The starting design is a 113-residue nanobody (VHH) that sits with all three CDR loops against its target, the host range and adsorption protein. Structures and binding effects here are computed predictions, not experimental measurements.

Target sequence: MITLKKAGGIGRSLAILWAWERLEKPDDFDDWTEWANHVDRIMDDSELDERLVLSNGEPIGYIAYDFGECIHRIGTIMNISMMVMKPGHKMTREVWSAIRERAVHESCSWVARGQHLPGGHMKTIYTEV

Starting design: QVQLQESGGGLVQAGGSLRLSCAASGNTISLYLMGWYRQAPGKEREFVAAIDRNDETEYADSVKGRFTISRDNAKNTVYLQMNSLKPEDTAVYYCASGFPDYWGQGTQVTVSS

Computed backbone of the complex, before any changes:
């Protein structure tokens, strides 16, 4: 059973360690400590909802998101700012379903996330709820 | 690599206190999250407490209010202060770091009634 639990600072630390193990540090940062401090600053200064993804009570992922509107979509959007899976785990259909259920509970029409592309480009993926 | 060495275990009467120590060395990012787990005979290893690089903490419900995790960054050491000990706290206590991926050898805590 997949559930979303409020992460707290410990959950954010897990996400950073997971990203380190998966070699998913953004290119703008020279080292992992610099990136971790930046993540802490952004998350501490924001009202993002930080959640652990639990599988039968075991942490297998982390997401941080907020809710808003954008000029490209009708309706409220769940904007995922950070999403990290524990090494050895994937964004399965069950994990995605739990995220979608959260979005539905908050009356969102879309879930938006960034996807990194070669050459330092990035696209935003909108998935209808 | 991370190396972890626990100390401070022993025999104590119920209601007593012990302080466990875990000296850590190795890769600094793996030390971002340190914790304590315990295993009683015939039971699975269970979470006790964790502390991250910003000194944020989490505790198992069974130990909240009685146990305190802390760290001394200058010594790369994590502590578990255990107060108001109960016989059900009897276990081998393990220090861990990472996901956890790295474990100490354990230190025995025995609480007699």
């Amino acid at each position: 059973m997949i559930t979303l639990k409020k992460a707290g600072g410990i959950g954010r630390s897990l996400a950073i360690l997971w990203a380190w193990e998966r070699l998913e540090k953004p290119d703008d940062f020279d080292d992992w400590t610099e990136w971790a401090n930046h993540v802490d600053r952004i998350m501490d200064d924001s009202e993002l909802d930080e959640r652990l993804v639990l599988s039968n009570g075991e942490p297998i992922g982390y997401i941080a998101y907020d809710f808003g509107e954008c000029i490209h979509r009708i309706g409220t959007i769940m904007n995922i700012s950070m999403m990290v899976m524990k090494p050895g785990h994937k964004m399965t259909r069950e994990v995605w379903s739990a995220i979608r259920e959260r979005a539905v509970h908050e009356s969102c029409s879309w879930v938006a996330r960034g996807q990194h592309l070669p050459g330092g480009h990035m696209k935003t993926i909108y998935t209808e709820v | 690599q991370v190396q972890l060495q626990e100390s401070g275990g022993g025999l104590v009467q119920a209601g007593g206190s012990l302080r466990l120590s875990c000296a850590a060395s190795g890769n600094t990012i793996s030390l971002y999250l340190m914790g304590w787990y315990r295993q009683a005979p015939g039971k699975e290893r269970e979470f006790v407490a964790a502390i991250d690089r910003n000194d944020e903490t989490e505790y198992a419900d069974s130990v909240k209010g009685r146990f305190t995790i802390s760290r001394d960054n200058a010594k790369n050491t994590v502590y578990l202060q255990m107060n108001s000990l109960k016989p059900e706290d009897t276990a081998v206590y393990y220090c861990a770091s990472g996901f956890p991926d790295y474990w100490g050898q354990g230190t025995q805590v025995t609480v007699s009634s």

Numbering runs sequentially along each chain, without an antibody scheme. In CDR1, binder N27 and I29 lie against target W20, with I29 also reaching target W32, while binder L33 covers target I10, L14 and L17. CDR2 makes largely polar contacts, including a hydrogen bond from binder D52 to target S13. In CDR3, binder F99 rests on target L17, W18 and E21. All replacements are in the binder.

Round 1: What does R53T do in CDR2?

Result: It underperforms the starting design in silico. The arginine hydrogen-bonds to target N37 and forms a salt bridge with target D40. Threonine, short and uncharged, probably cannot replace these links, although the variant has no reliable modelled position.

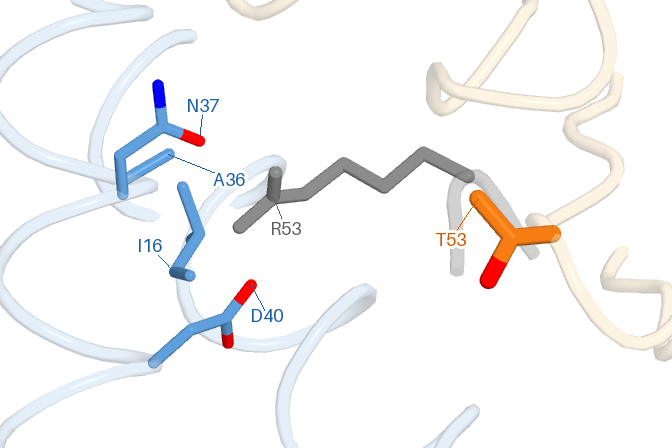
R53T beside target N37 and D40, with the old side chain gray, the new one orange and target residues blue. These views use one predicted model apiece and draw its polar contacts as dashes; some don't hold up in repeat predictions, and the text doesn't count them.

Round 2: How does R53S fare?

Result: This replacement is expected to hurt. The complex is again uncertain, but serine lacks threonine's branching, so the lost arginine is the likelier common cause.

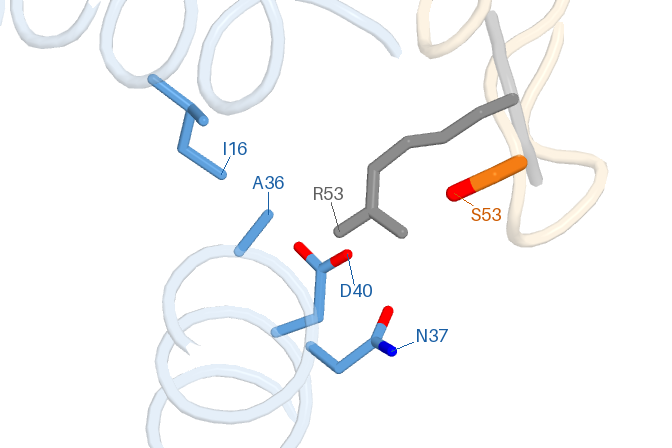
R53S near target A36, N37 and D40.

Round 3: What happens with N54T/E58W in CDR2?

Result: The design is less likely to bind, by the model. Binder N54 hydrogen-bonds to target D40, while binder E58 pairs with target K5 and leans on target I10. Tryptophan cannot keep that salt bridge, but with no dependable structure neither replacement can be singled out.

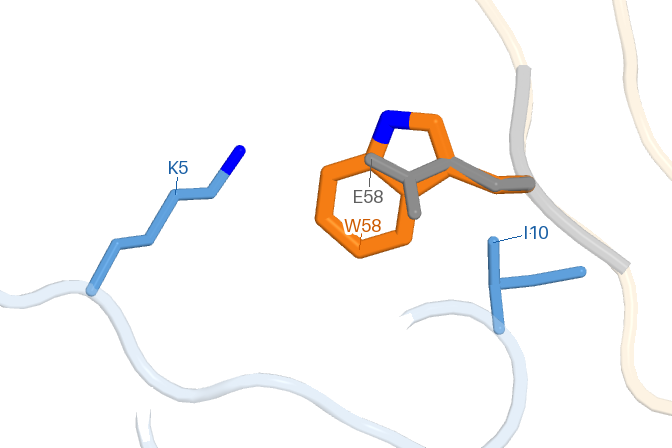
E58W near target K5 and I10, with the variant overlaid on the earlier pose.

Round 4: What about A50V/N54Y/T57L, all in CDR2?

Result: The trio underperforms in silico. Binder A50 and T57 only graze target I10, and tyrosine replaces the asparagine bonded to target D40. Three larger side chains might crowd the loop, though their placement is too uncertain to tell.

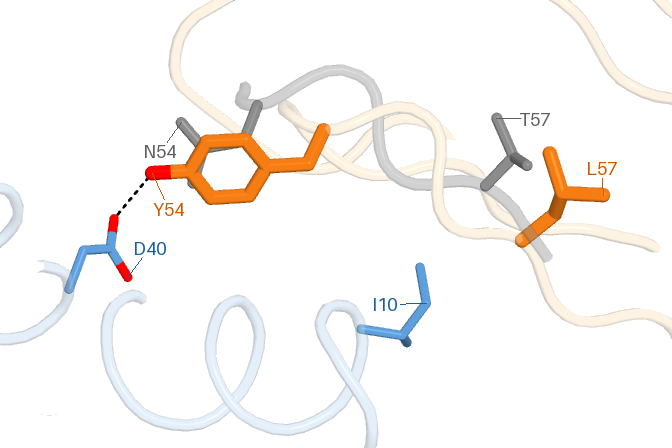
N54Y and T57L with target I10 and D40.

Round 5: How does S30T/F99I compare?

Result: It performs about the same in silico, so the starting design stays. Binder S30 skims target L17 and W20, whereas threonine makes no lasting contact. Isoleucine gives up phenylalanine's contacts with target L17, W18 and E21 and merely brushes target L14. Binder I29 trades target W32 for L17, and binder Y32 loses its hydrogen bond to target T33. The contacts do not explain why these losses cost so little.

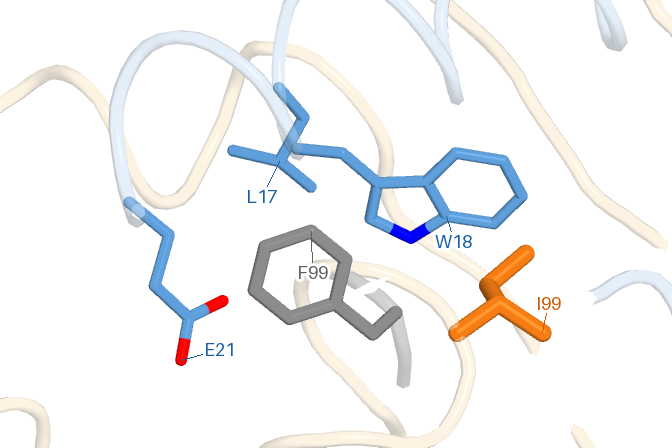
F99I beside target L17, W18 and E21.

Round 6: What comes of I51F/R53S/T57S?

Result: Together they are expected to hurt. Binder I51 and T57 have only glancing contact with target I10, and the variant cannot be placed reliably. R53S was unfavorable alone and may suffice to explain this.

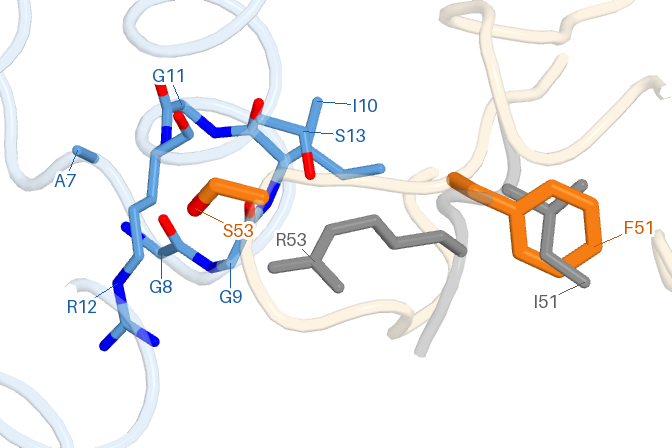
R53S and I51F near target residues A7 to S13, with the variant overlaid on the earlier pose.

Round 7: What does I29L/N54L/F99L, a leucine in each loop, do?

Result: Binding is less likely, by the model. The set alters the side chain on target W20 and W32, removes the amide bonded to target D40, and replaces the ring beside target W18. No trustworthy arrangement emerges to show which matters.

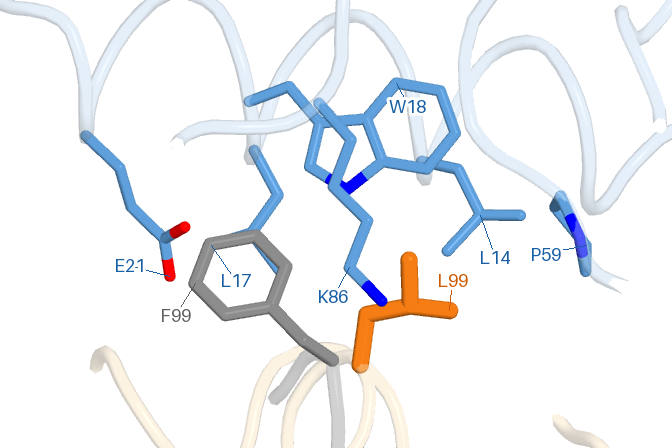
F99L among target L14, L17, W18 and E21.

Round 8: How does N27D/I29T fare in CDR1?

Result: The pair underperforms in silico. Both original residues lie against target W20, and the isoleucine also meets target W32. A negative charge and a smaller polar side chain may suit these rings poorly, though the new contacts are unresolved.

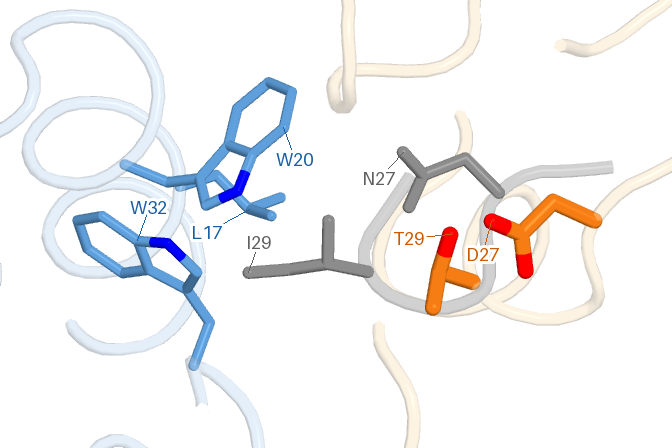
I29T and N27D near target L17, W20 and W32.

Round 9: What is the effect of E56D/G98I?

Result: It outperforms the starting design in silico and becomes the running best. In CDR2, the shorter aspartate keeps glutamate's contact with target G9. In CDR3, glycine grazes target L17 and isoleucine finds no steady partner, but neighboring binder F99 now reaches target P87. Replacing a flexible glycine may shape the loop, although neither replacement is tested alone.

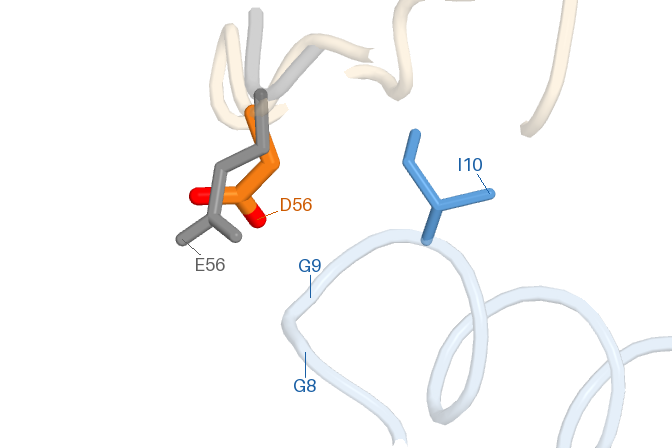
E56D beside target G8, G9 and I10.

Round 10: What follows from Y32F/F99Y?

Result: The exchange is expected to hurt and is dropped. Binder residue 32 moves from target L17 to W20. Binder Y99 keeps target L17 and W18, adds L14 and hydrogen-bonds to E21, but loses P87. The nanobody shifts: its L31 gains target W32 and T33, while its I29 leaves both target W20 and W32 and its L33 leaves target L17. The lost packing plausibly outweighs the gains.

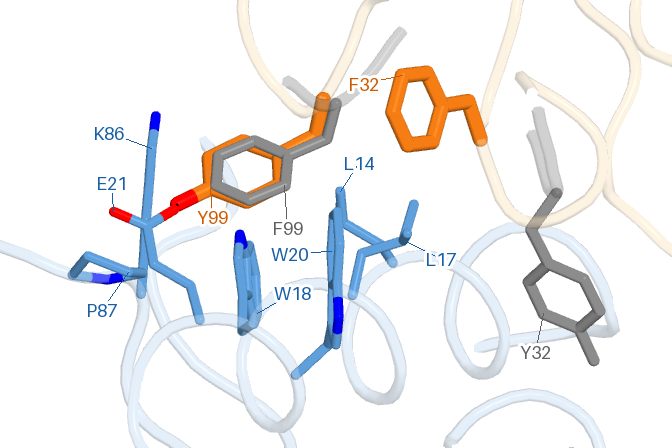
F99Y and Y32F with target L17, W18, W20, E21 and P87.

Round 11: What does L33D/P100I do?

Result: The design is far less likely to bind, by the model, and has no settled position. Binder P100 has no consistent target contact, whereas binder L33 covers target I10, L14 and L17. Burying a charge among those hydrophobic residues is the likely problem, though losing proline could also alter CDR3.

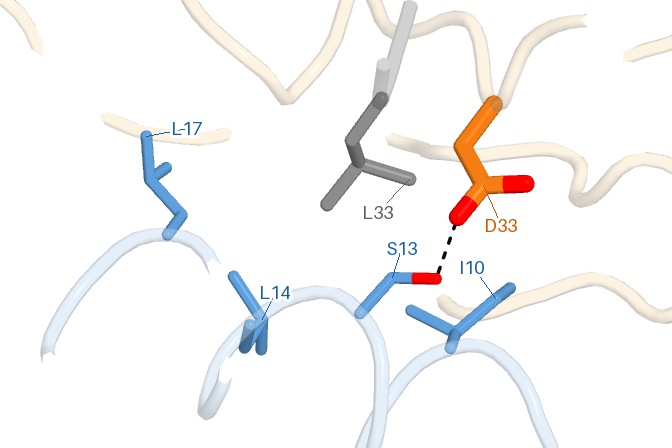
L33D facing target I10, S13, L14 and L17.

Round 12: How does binder E58A compare?

Result: It is expected to make little difference and is not kept. In this comparison glutamate and alanine both just brush target I10, suggesting that the glutamate contributes little to the running best.

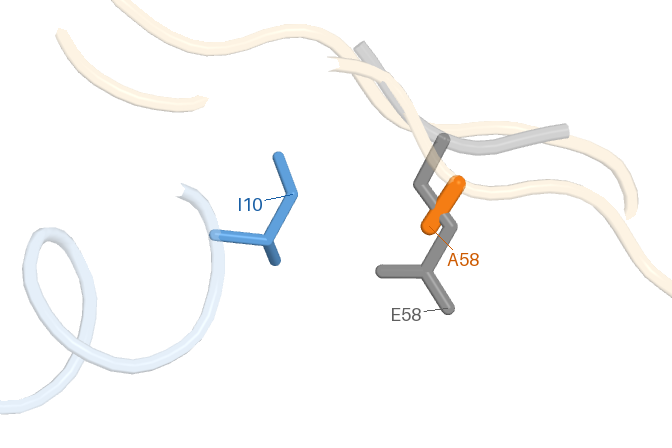
E58A next to target I10.

Round 13: What happens with I29R?

Result: Arginine outperforms isoleucine in silico and joins the running best. It keeps the contacts with target W20 and W32 and adds packing and a salt bridge with target E21. Its long side chain apparently lets it lie along the rings while offering the acid a polar partner.

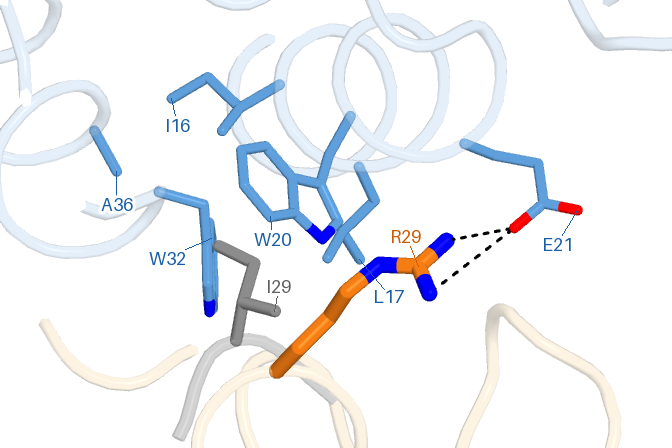
I29R among target W20, E21 and W32.

Round 14: What about R29E/L33I?

Result: This pair underperforms by a wide margin in silico, with no reliable placement. Glutamate would turn the salt bridge with target E21 into repulsion, while isoleucine changes the shape presented to target I10, L14 and L17. Charge reversal is a plausible cause, but it is not isolated.

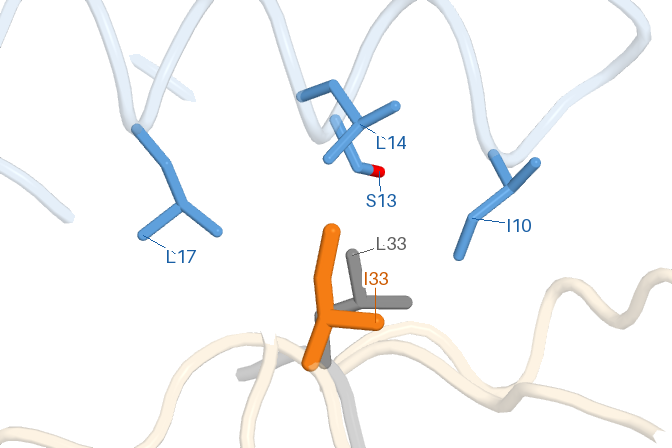
L33I near target I10, S13, L14 and L17.

Round 15: How does L33V/E58L/F99L fare?

Result: The combination is expected to help, and all three are carried forward. Binder L58 keeps glutamate's contact with target I10 and extends to target L52 and P59, a nonpolar surface suited to leucine. Of target I10, L14 and L17, the smaller binder V33 holds only L14 here. Binder L99 preserves phenylalanine's contacts with target L17, W18, E21 and P87.

Elsewhere, binder framework residue F47 gains target E58 and P59, binder I98 meets target L14, and binder N54 loses its hydrogen bond to target D40. Broader hydrophobic contact may explain the gain, but no single replacement can claim it.

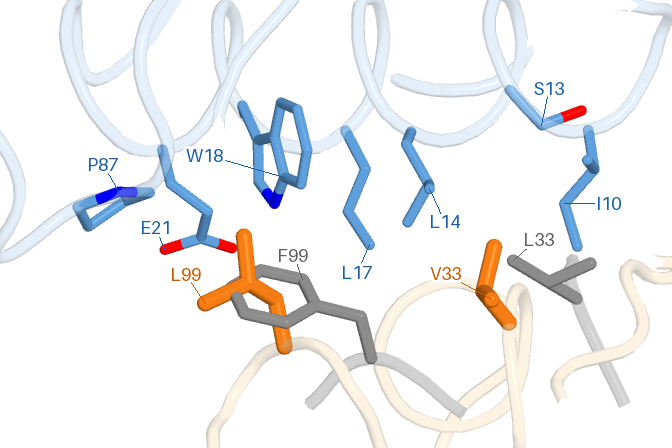
F99L and L33V with target I10, L14, L17, W18, E21 and P87.

Round 16: What is the effect of R29Y?

Result: The design is more likely to bind, by the model, and becomes the running best. Like the arginine before it, tyrosine lies against target L17, W20 and W32, but it meets target E21 with a hydrogen bond instead of a salt bridge. Its ring may fit the tryptophans better, and a positive charge appears unnecessary.

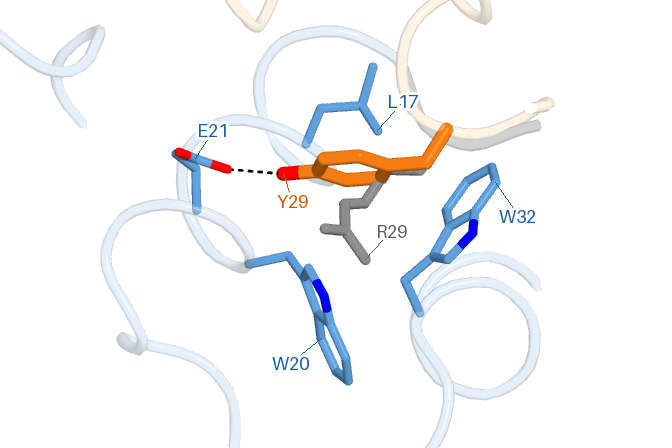
R29Y among target L17, W20, E21 and W32.

Round 17: What does L99P do in CDR3?

Result: It is expected to hurt severely and is not kept. Leucine contacts target L17, W18, E21 and P87. Proline has less reach and restricts the backbone, so it may both vacate this patch and distort the loop, though the model settles on no clear complex.

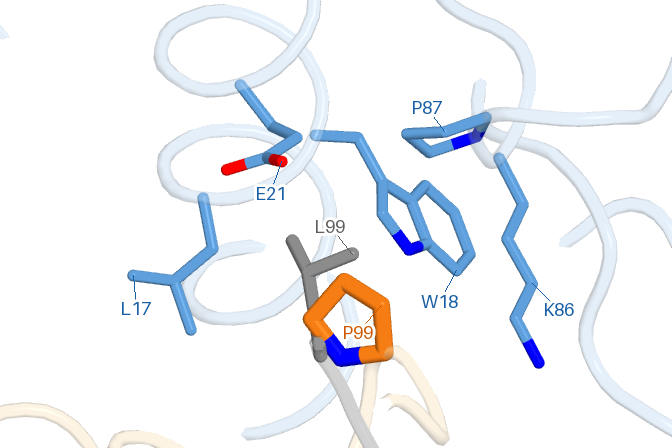
L99P near target L17, W18, E21, K86 and P87, with the variant overlaid on the earlier pose.

The overall best is the round 16 design, I29Y/L33V/E56D/E58L/G98I/F99L, which far outperforms the start in silico and has a confidently predicted interface.

Final design: QVQLQESGGGLVQAGGSLRLSCAASGNTYSLYVMGWYRQAPGKEREFVAAIDRNDDTLYADSVKGRFTISRDNAKNTVYLQMNSLKPEDTAVYYCASILPDYWGQGTQVTVSS

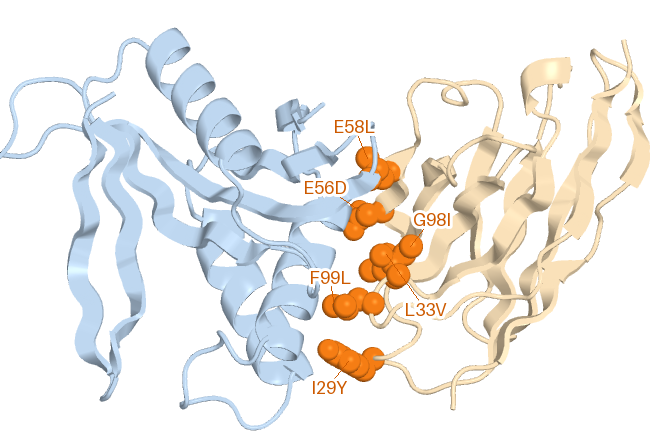
The whole final complex, with the target pale blue, the binder pale orange and side chains that differ from the start as orange spheres.

For this target, the predictions favor hydrophobic coverage of its helical surface, edged with polar links. Binder position 29 does best with a large side chain that lies on target W20 and W32 and bonds to target E21, tyrosine ahead of arginine. Aliphatic residues suit binder position 33, over target I10, L14 and L17 in the final complex, and binder position 58, against target I10, L52 and P59. Binder position 99 accommodates leucine or phenylalanine beside target L17 and W18.

Around this core, binder Y32 rests on target S13, L17 and W32, and binder D56 on target G9 and I10. Binder D52 hydrogen-bonds to target S13, and binder D101 forms a salt bridge with target K86. The binder's framework also takes part, with Y37 hydrogen-bonding to target E58 and F47 lying on target E58 and P59.

The predictions argue against proline at binder position 99 and, at least in the starting pose, against shortening binder R53 to serine or threonine. Acidic residues at binder positions 29 and 33 also look worth avoiding, though each was tried only alongside another replacement.